# Substitutions at the interface of a nanobody and a fungal homeobox protein

The target was a homeobox-domain-containing protein from *Conidiobolus coronatus*, possibly a single domain of it, with the sequence: MNGRLRSRSQSKSFLPRRKRVTTKQLQVLNEQFKKNPFPSIEQRSKLSDILDISAKSIQIWFQNKRQTIRNNY

The starting binder was a nanobody (VHH) of 117 residues: QVQLVESGGGLVQAGGSLRLSCAASGISFDFYNIAWYRQDPGKQRALVARITKKDSANYDDSVKGRFTISRDNAKNTVHLQMNSLKPEDTAVYYCNARLRGLDNQYWGQGTQVTVSS

The two are predicted to dock like this:
Amino acid sequence: MNGRLRSRSQSKSFLPRRKRVTTKQLQVLNEQFKKNPFPSIEQRSKLSDILDISAKSIQIWFQNKRQTIRNNY
Amino acid sequence: QVQLVESGGGLVQAGGSLRLSCAASGISFDFYNIAWYRQDPGKQRALVARITKKDSANYDDSVKGRFTISRDNAKNTVHLQMNSLKPEDTAVYYCNARLRGLDNQYWGQGTQVTVSS
Repeated sequence: MNGRLRSRSQSKSFLPRRKRVTTKQLQVLNEQFKKNPFPSIEQRSKLSDILDISAKSIQIWFQNKRQTIRNNY
Repeated sequence: QVQLVESGGGLVQAGGSLRLSCAASGISFDFYNIAWYRQDPGKQRALVARITKKDSANYDDSVKGRFTISRDNAKNTVHLQMNSLKPEDTAVYYCNARLRGLDNQYWGQGTQVTVSS
């Protein structure tokens, strides 16, 4: 009987847990998008402080939202 | 979509009390500064009381010591306790919700408060 020699490698998850936008935060972002899909740097900074989400993440959220709408038309 | 609904207005004798409520749907008050405004005929709405998202409260001088604003984020409501009412407090009272420094704001329909002497 042939012996089985297996190297078991266990990959650690390299994907960090992302902080999810909560339903309450999403309501605010969607309402702001309806008013202005292109927020200024100052507007993103204020949203960051209000929602406790980084200004970078807010910028990316708006970019992705605009892209989603563009792809659906 | 977003709706603010005021309640608790009515007719009351001078020296009496009313408790106004503002309930929201379509937004969470957690992120908003909430205020009560009043409107007299032919005038712009005037600030009566304001509570920040951090529960810091401010009042117009004419109501200090008589009115108390409070919020209940779990029930998505804000209240104005109105004590020692005077005929001069007669007005339509409006709830307002605003994101600080942004143009997003919402108004309720208003509730009439009438104080008879």

The site lay on the target's helices, in one stretch from Lys24 to Lys35 and another from Gln43 to Leu51. It combined nonpolar residues (Val28, Leu47, Ile50 and Leu51) with charged and polar ones, including Lys24, Gln27, Glu31, Gln32, Lys35 and Lys46. The nanobody approached it mainly through its CDR1 and CDR3 loops.

All structures and outcomes described here were predicted by a model, and none was measured. Each round altered the best design so far, called the reference, and was judged against it. Substitutions always refer to the binder, and numbering is sequential along each chain rather than following an antibody scheme.

## CDR1 and the nonpolar patch

In round 1, the predicted outcome of Tyr32His with Leu99Asn was a large loss of binding. Binder Leu99 had rested against target Val28 and Ile50, while Tyr32 had only grazed Val28. The variant could not be placed on the target with confidence. Asparagine is a poor partner for two aliphatic side chains, which offers one explanation, but the change at position 32 may have contributed as much. The starting design remained the reference.

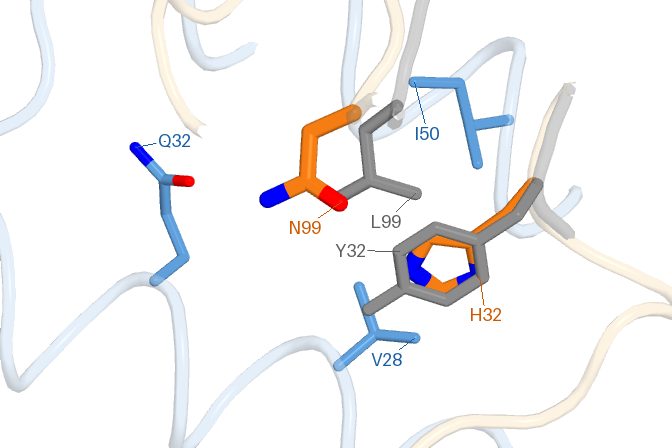
Leu99Asn and Tyr32His near target Val28, Gln32 and Ile50, with the variant laid onto the earlier design's pose and old side chains in gray, new ones in orange and target residues in blue. Throughout, dashed lines are the polar contacts of just the one model drawn; the text counts only contacts that most of the models share.

Round 2 introduced Gly26Arg and Asp55Gly, and the result was an improvement in predicted binding. Position 26 in CDR1 brushed target Gln27 both before and after, and position 55 in CDR2 had no lasting contact in either form. The contacts therefore did not explain the gain, nor could it be assigned to one substitution. Both were carried forward in the new reference.

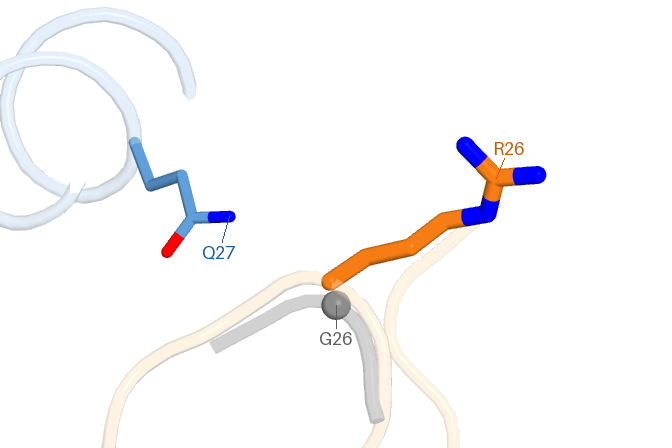
Gly26Arg beside target Gln27.

Ser28Asp, in round 3, was predicted to bind far more loosely than the reference. Binder Ser28 had lain against target Lys24 and made a backbone hydrogen bond to target Gln27, but with aspartate no reliable pose emerged. A nearby lysine might have seemed to invite an acid. The result suggested instead that this spot had little room for a larger, charged group that is costly to strip of water. Serine was kept.

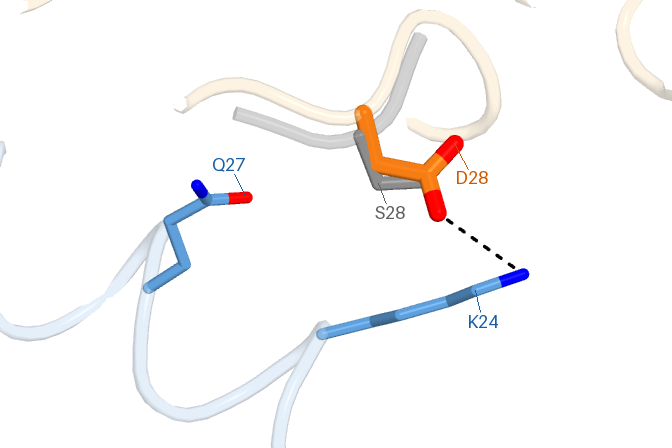
Ser28Asp with target Lys24 and Gln27.

In round 4, the binder with Phe31Ala and Asn104Gln fell far short of the reference in predicted binding. The ring of binder Phe31 had spanned both stretches of the site, touching target Lys24, Gln25, Val28, Ile50 and Leu51. Asn104, in CDR3, had hydrogen-bonded to target Gln32 and leaned on Gln32 and Lys35. The variant had no dependable binding arrangement and was discarded. Alanine could hardly cover the same surface as the ring, although the longer amide at position 104 may also have been responsible.

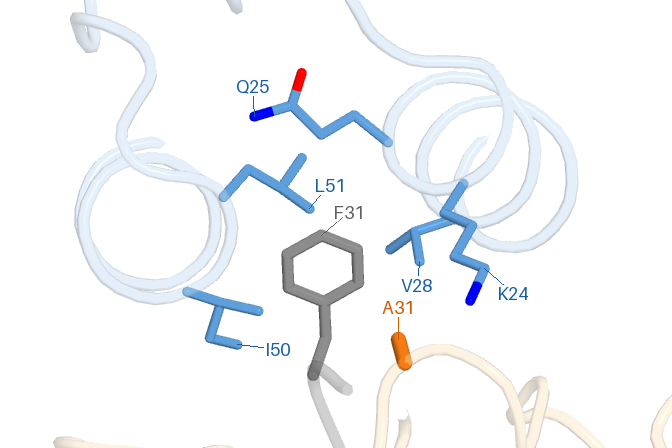
Phe31Ala among target Lys24, Gln25, Val28, Ile50 and Leu51.

## The polar face from Lys24 to Lys35

Round 5 tested Asn104Arg alone, and its expected binding was far worse than that of the reference. The short amide had fitted against target Gln32 and Lys35, whereas the arginine variant found no convincing pose. Arginine was probably too long for this space, and its charge may have been unwelcome beside target Lys35, even with target Glu31 nearby. Asparagine was retained.

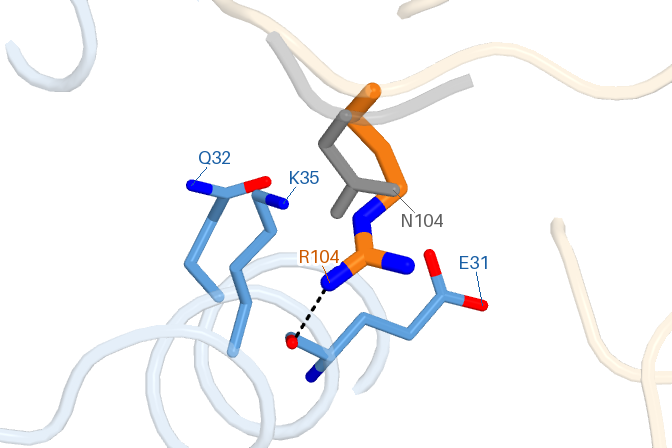
Asn104Arg near target Glu31, Gln32 and Lys35.

In round 6, Asp30Glu with Tyr106Ser appeared to impair binding in the model. Glutamate preserved the salt bridge that binder Asp30 had made to target Lys24, though it no longer packed against that residue. Serine, much shorter than tyrosine, lost the hydrogen bond from binder position 106 to target Glu31 and made no stable contact in its place. That lost bond was a plausible cause, but this round could not separate the two changes. Neither was adopted.

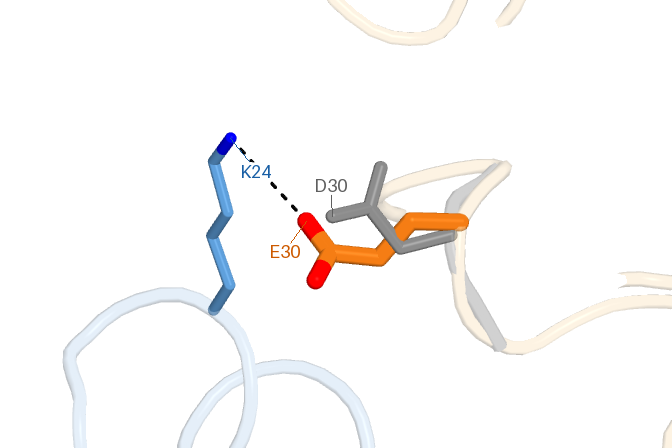
Asp30Glu opposite target Lys24.

## The rim of the site and its polar neighbours

The predicted outcome of Ile27Leu with Arg100Gly, in round 7, was essentially no change. Binder Ile27 had skimmed target Gln27 and Glu31, and leucine skimmed only Gln27. Arg100 had lightly touched target Lys46 and Ile50, and glycine stayed marginally in reach of Ile50. Elsewhere, binder Arg26 gained a backbone hydrogen bond to target Gln27, while Leu99 lost contact with target Gln32. Neither original side chain seemed to be contributing much, and the reference stood.

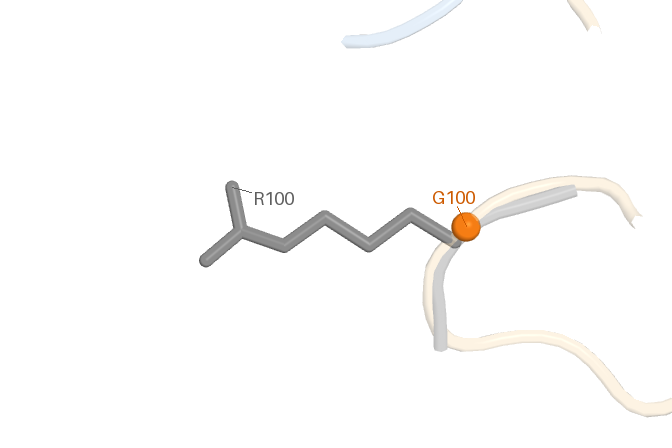
Arg100Gly, with no target residue close enough to be drawn.

Round 8 introduced Ser28Ala and produced no clear shift in predicted binding. Alanine still sat against target Lys24, but the backbone hydrogen bond to target Gln27 disappeared, as did packing of binder Val2 on target Glu31 and of Leu99 on target Val28. The serine hydroxyl thus seemed dispensable, and the result with aspartate in round 3 more likely reflected added size or charge. The reference kept its serine.

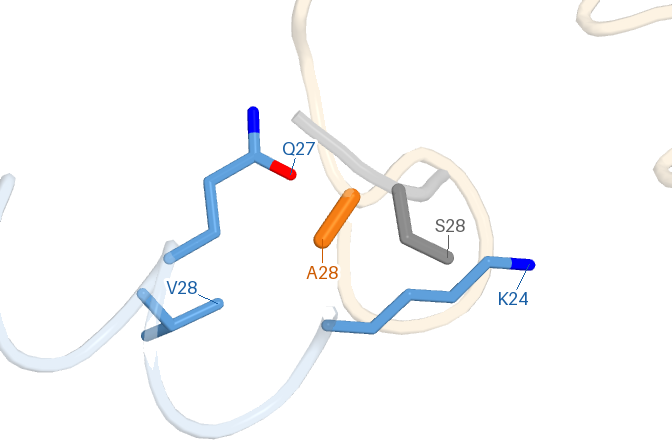
Ser28Ala with target Lys24, Gln27 and Val28.

Asp30Gln with Asn104Ala, in round 9, was predicted to bind more loosely than the reference. Neutral glutamine gave up the salt bridge and was left only brushing target Lys24. Alanine retained contact with target Lys35 but could not hydrogen-bond to target Gln32. A new hydrogen bond from binder Ser28 to target Gln27 apparently did not compensate. Either loss could have accounted for the decline, and the pair was set aside.

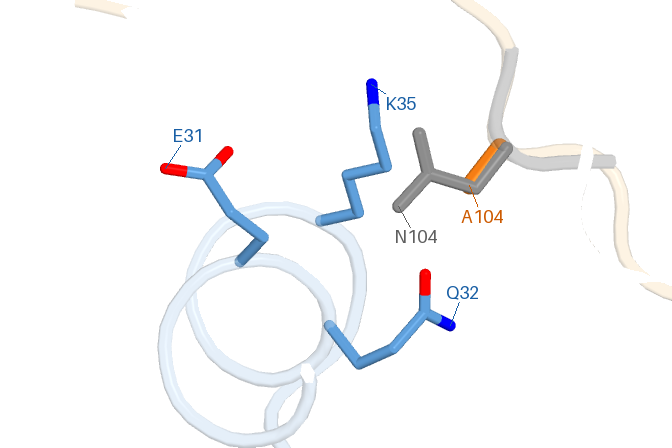
Asn104Ala near target Glu31, Gln32 and Lys35.

In round 10, the binder with Ile27Ala roughly matched the reference in predicted binding. Shortening the side chain removed a faint contact with target Glu31 and left an equally faint one with target Gln27. Together with the leucine variant, this suggested that bulk at position 27 mattered little. Isoleucine stayed.

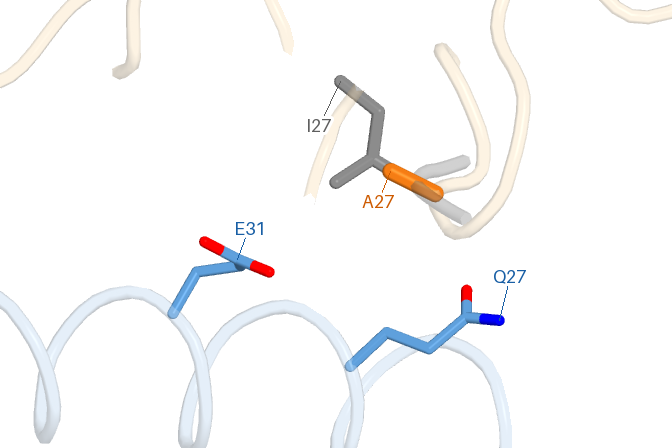
Ile27Ala beside target Gln27 and Glu31.

For Arg26Leu, in round 11, expected binding was about equal to that of the reference. Both side chains made only glancing contact with target Gln27. Since an uncharged residue served as well, the gain in round 2 probably did not depend on a positive charge at this position. Arginine remained in the reference.

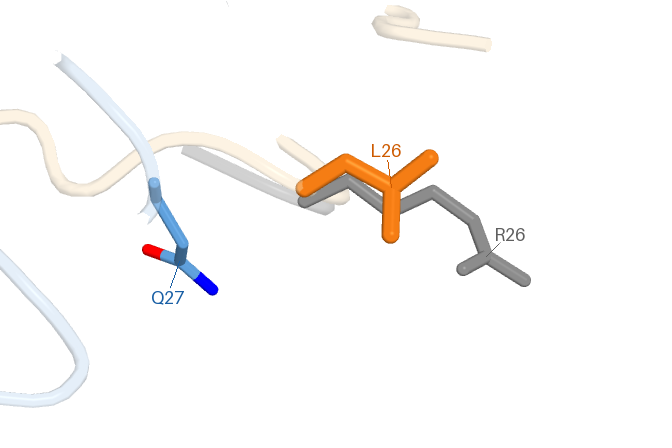
Arg26Leu beside target Gln27.

## Around target Glu31 and Gln32

In round 12, Asn104Thr appeared to improve binding in the model. Threonine preserved the hydrogen bond to target Gln32 and the packing on Lys35, though not the packing on Gln32. Binder Leu102 gained contact with target Ile50, while Val2 lost target Glu31 and Leu99 lost target Val28 and Gln32. These mixed shifts did not fully explain the gain. A compact side chain able to hydrogen-bond was nevertheless consistent with every variant at this position, since glutamine and arginine were longer and alanine had no polar group. Threonine was carried forward.

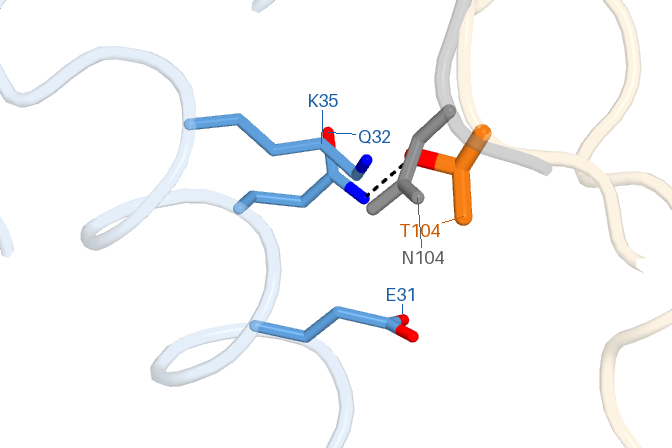
Asn104Thr with target Glu31, Gln32 and Lys35.

The predicted outcome of Tyr32Lys, in round 13, was a large loss. In the current reference, binder Tyr32 hydrogen-bonded to target Glu31. Lysine could in principle have paired with that acid, yet the model could no longer settle on a pose. The rigid ring may have both positioned the hydroxyl and supported the neighbouring loops, which a flexible, charged chain would do poorly. The result also raised the possibility that histidine had contributed to the loss in round 1. Tyrosine was kept.

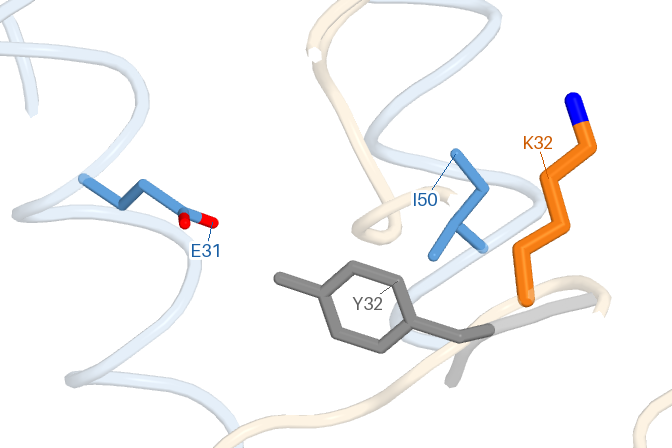
Tyr32Lys near target Glu31 and Ile50, with the variant laid onto the earlier design's pose.

## The CDR3 loop and target Lys24

Round 14 introduced Arg98Glu and Arg100Pro, which gave an improvement in predicted binding. Position 98 had no persistent contact with the target before or after. Arg100 had only grazed target Lys46 and Ile50, whereas proline settled against Ile50. Its ring offered a nonpolar surface and may have stiffened CDR3, and the lower positive charge may have suited a lysine-rich site. Charge removal at position 100 seemed insufficient by itself, given the glycine variant in round 7, but the two substitutions were not separated. Both entered the reference.

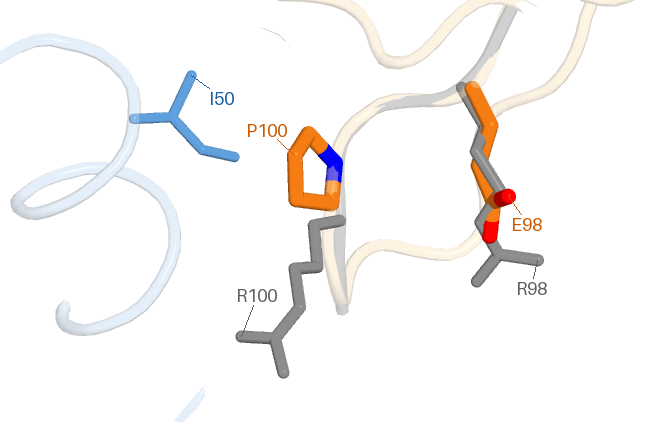
Arg100Pro and Arg98Glu, shown with target Ile50.

Asp30Glu, tried alone in round 15, was predicted to bind more tightly than the reference. Both acids formed a salt bridge with target Lys24, so no new contact accounted for the gain, although the extra methylene may have allowed a more relaxed geometry. This pointed to Tyr106Ser as the likelier cause of the decline in round 6, with the caveat that the surrounding sequence had since changed. Glutamate was carried forward.

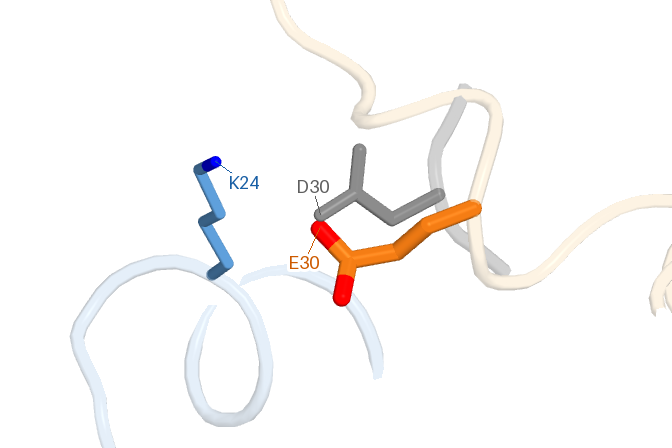
Asp30Glu and its partner, target Lys24.

In round 16, the binder with Asp103Gly was about level with the reference in predicted binding. Binder Asp103 had made a backbone hydrogen bond to target Lys35, which glycine only brushed, while binder Ile27 gained packing on target Gln27. The acidic side chain seemed unnecessary, or its loss was offset elsewhere. The reference was unchanged.

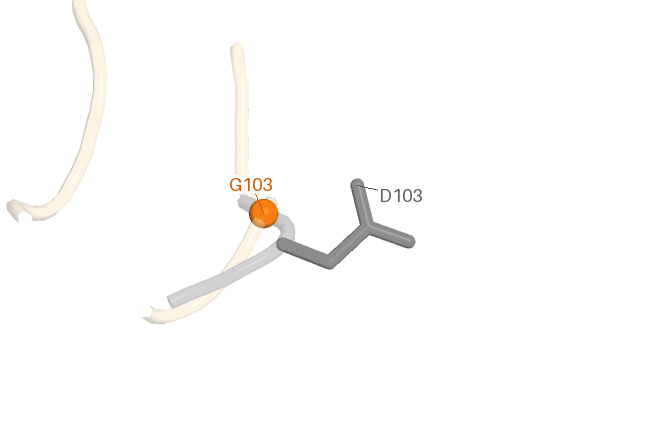
Asp103Gly, with no target residue near enough to be drawn.

## What the predictions favored at this site

The best design was the reference from round 15, which carried Gly26Arg, Asp30Glu, Asp55Gly, Arg98Glu, Arg100Pro and Asn104Thr. It had a confidently modelled interface and was predicted to bind far better than the starting nanobody.

Its sequence was: QVQLVESGGGLVQAGGSLRLSCAASRISFEFYNIAWYRQDPGKQRALVARITKKGSANYDDSVKGRFTISRDNAKNTVHLQMNSLKPEDTAVYYCNAELPGLDTQYWGQGTQVTVSS

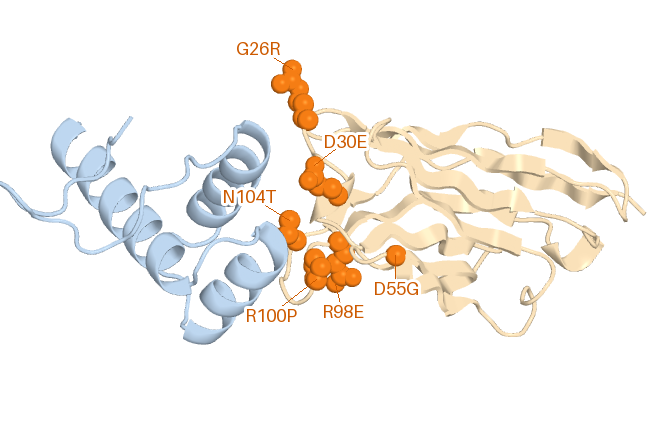
The whole final complex, with the target in pale blue, the binder in pale orange and side chains that differ from the start as orange spheres.

The predictions favored a nonpolar cover over target Val28, Leu47, Ile50 and Leu51. Binder Phe31, Leu99, Pro100 and Leu102 supplied it, all converging on target Ile50, which Lys53 of CDR2 also touched. Variants that shrank Phe31 or made Leu99 polar fared very badly, though each carried a second substitution.

Around this patch, the predictions favored polar groups of suitable reach: an acid at binder position 30, preferably glutamate, for target Lys24, and a short hydrogen-bonding residue at 104, preferably threonine, for target Gln32. They also favored keeping Tyr32 and Tyr106 near target Glu31, and a small, neutral residue at 28. Binder positions 26, 27 and 103 tolerated the alternatives tried. The changes most clearly to be avoided were aspartate at 28, lysine at 32 and arginine at 104, each of which was enough alone to cost the model its binding pose, even though an opposite charge lay nearby on the target.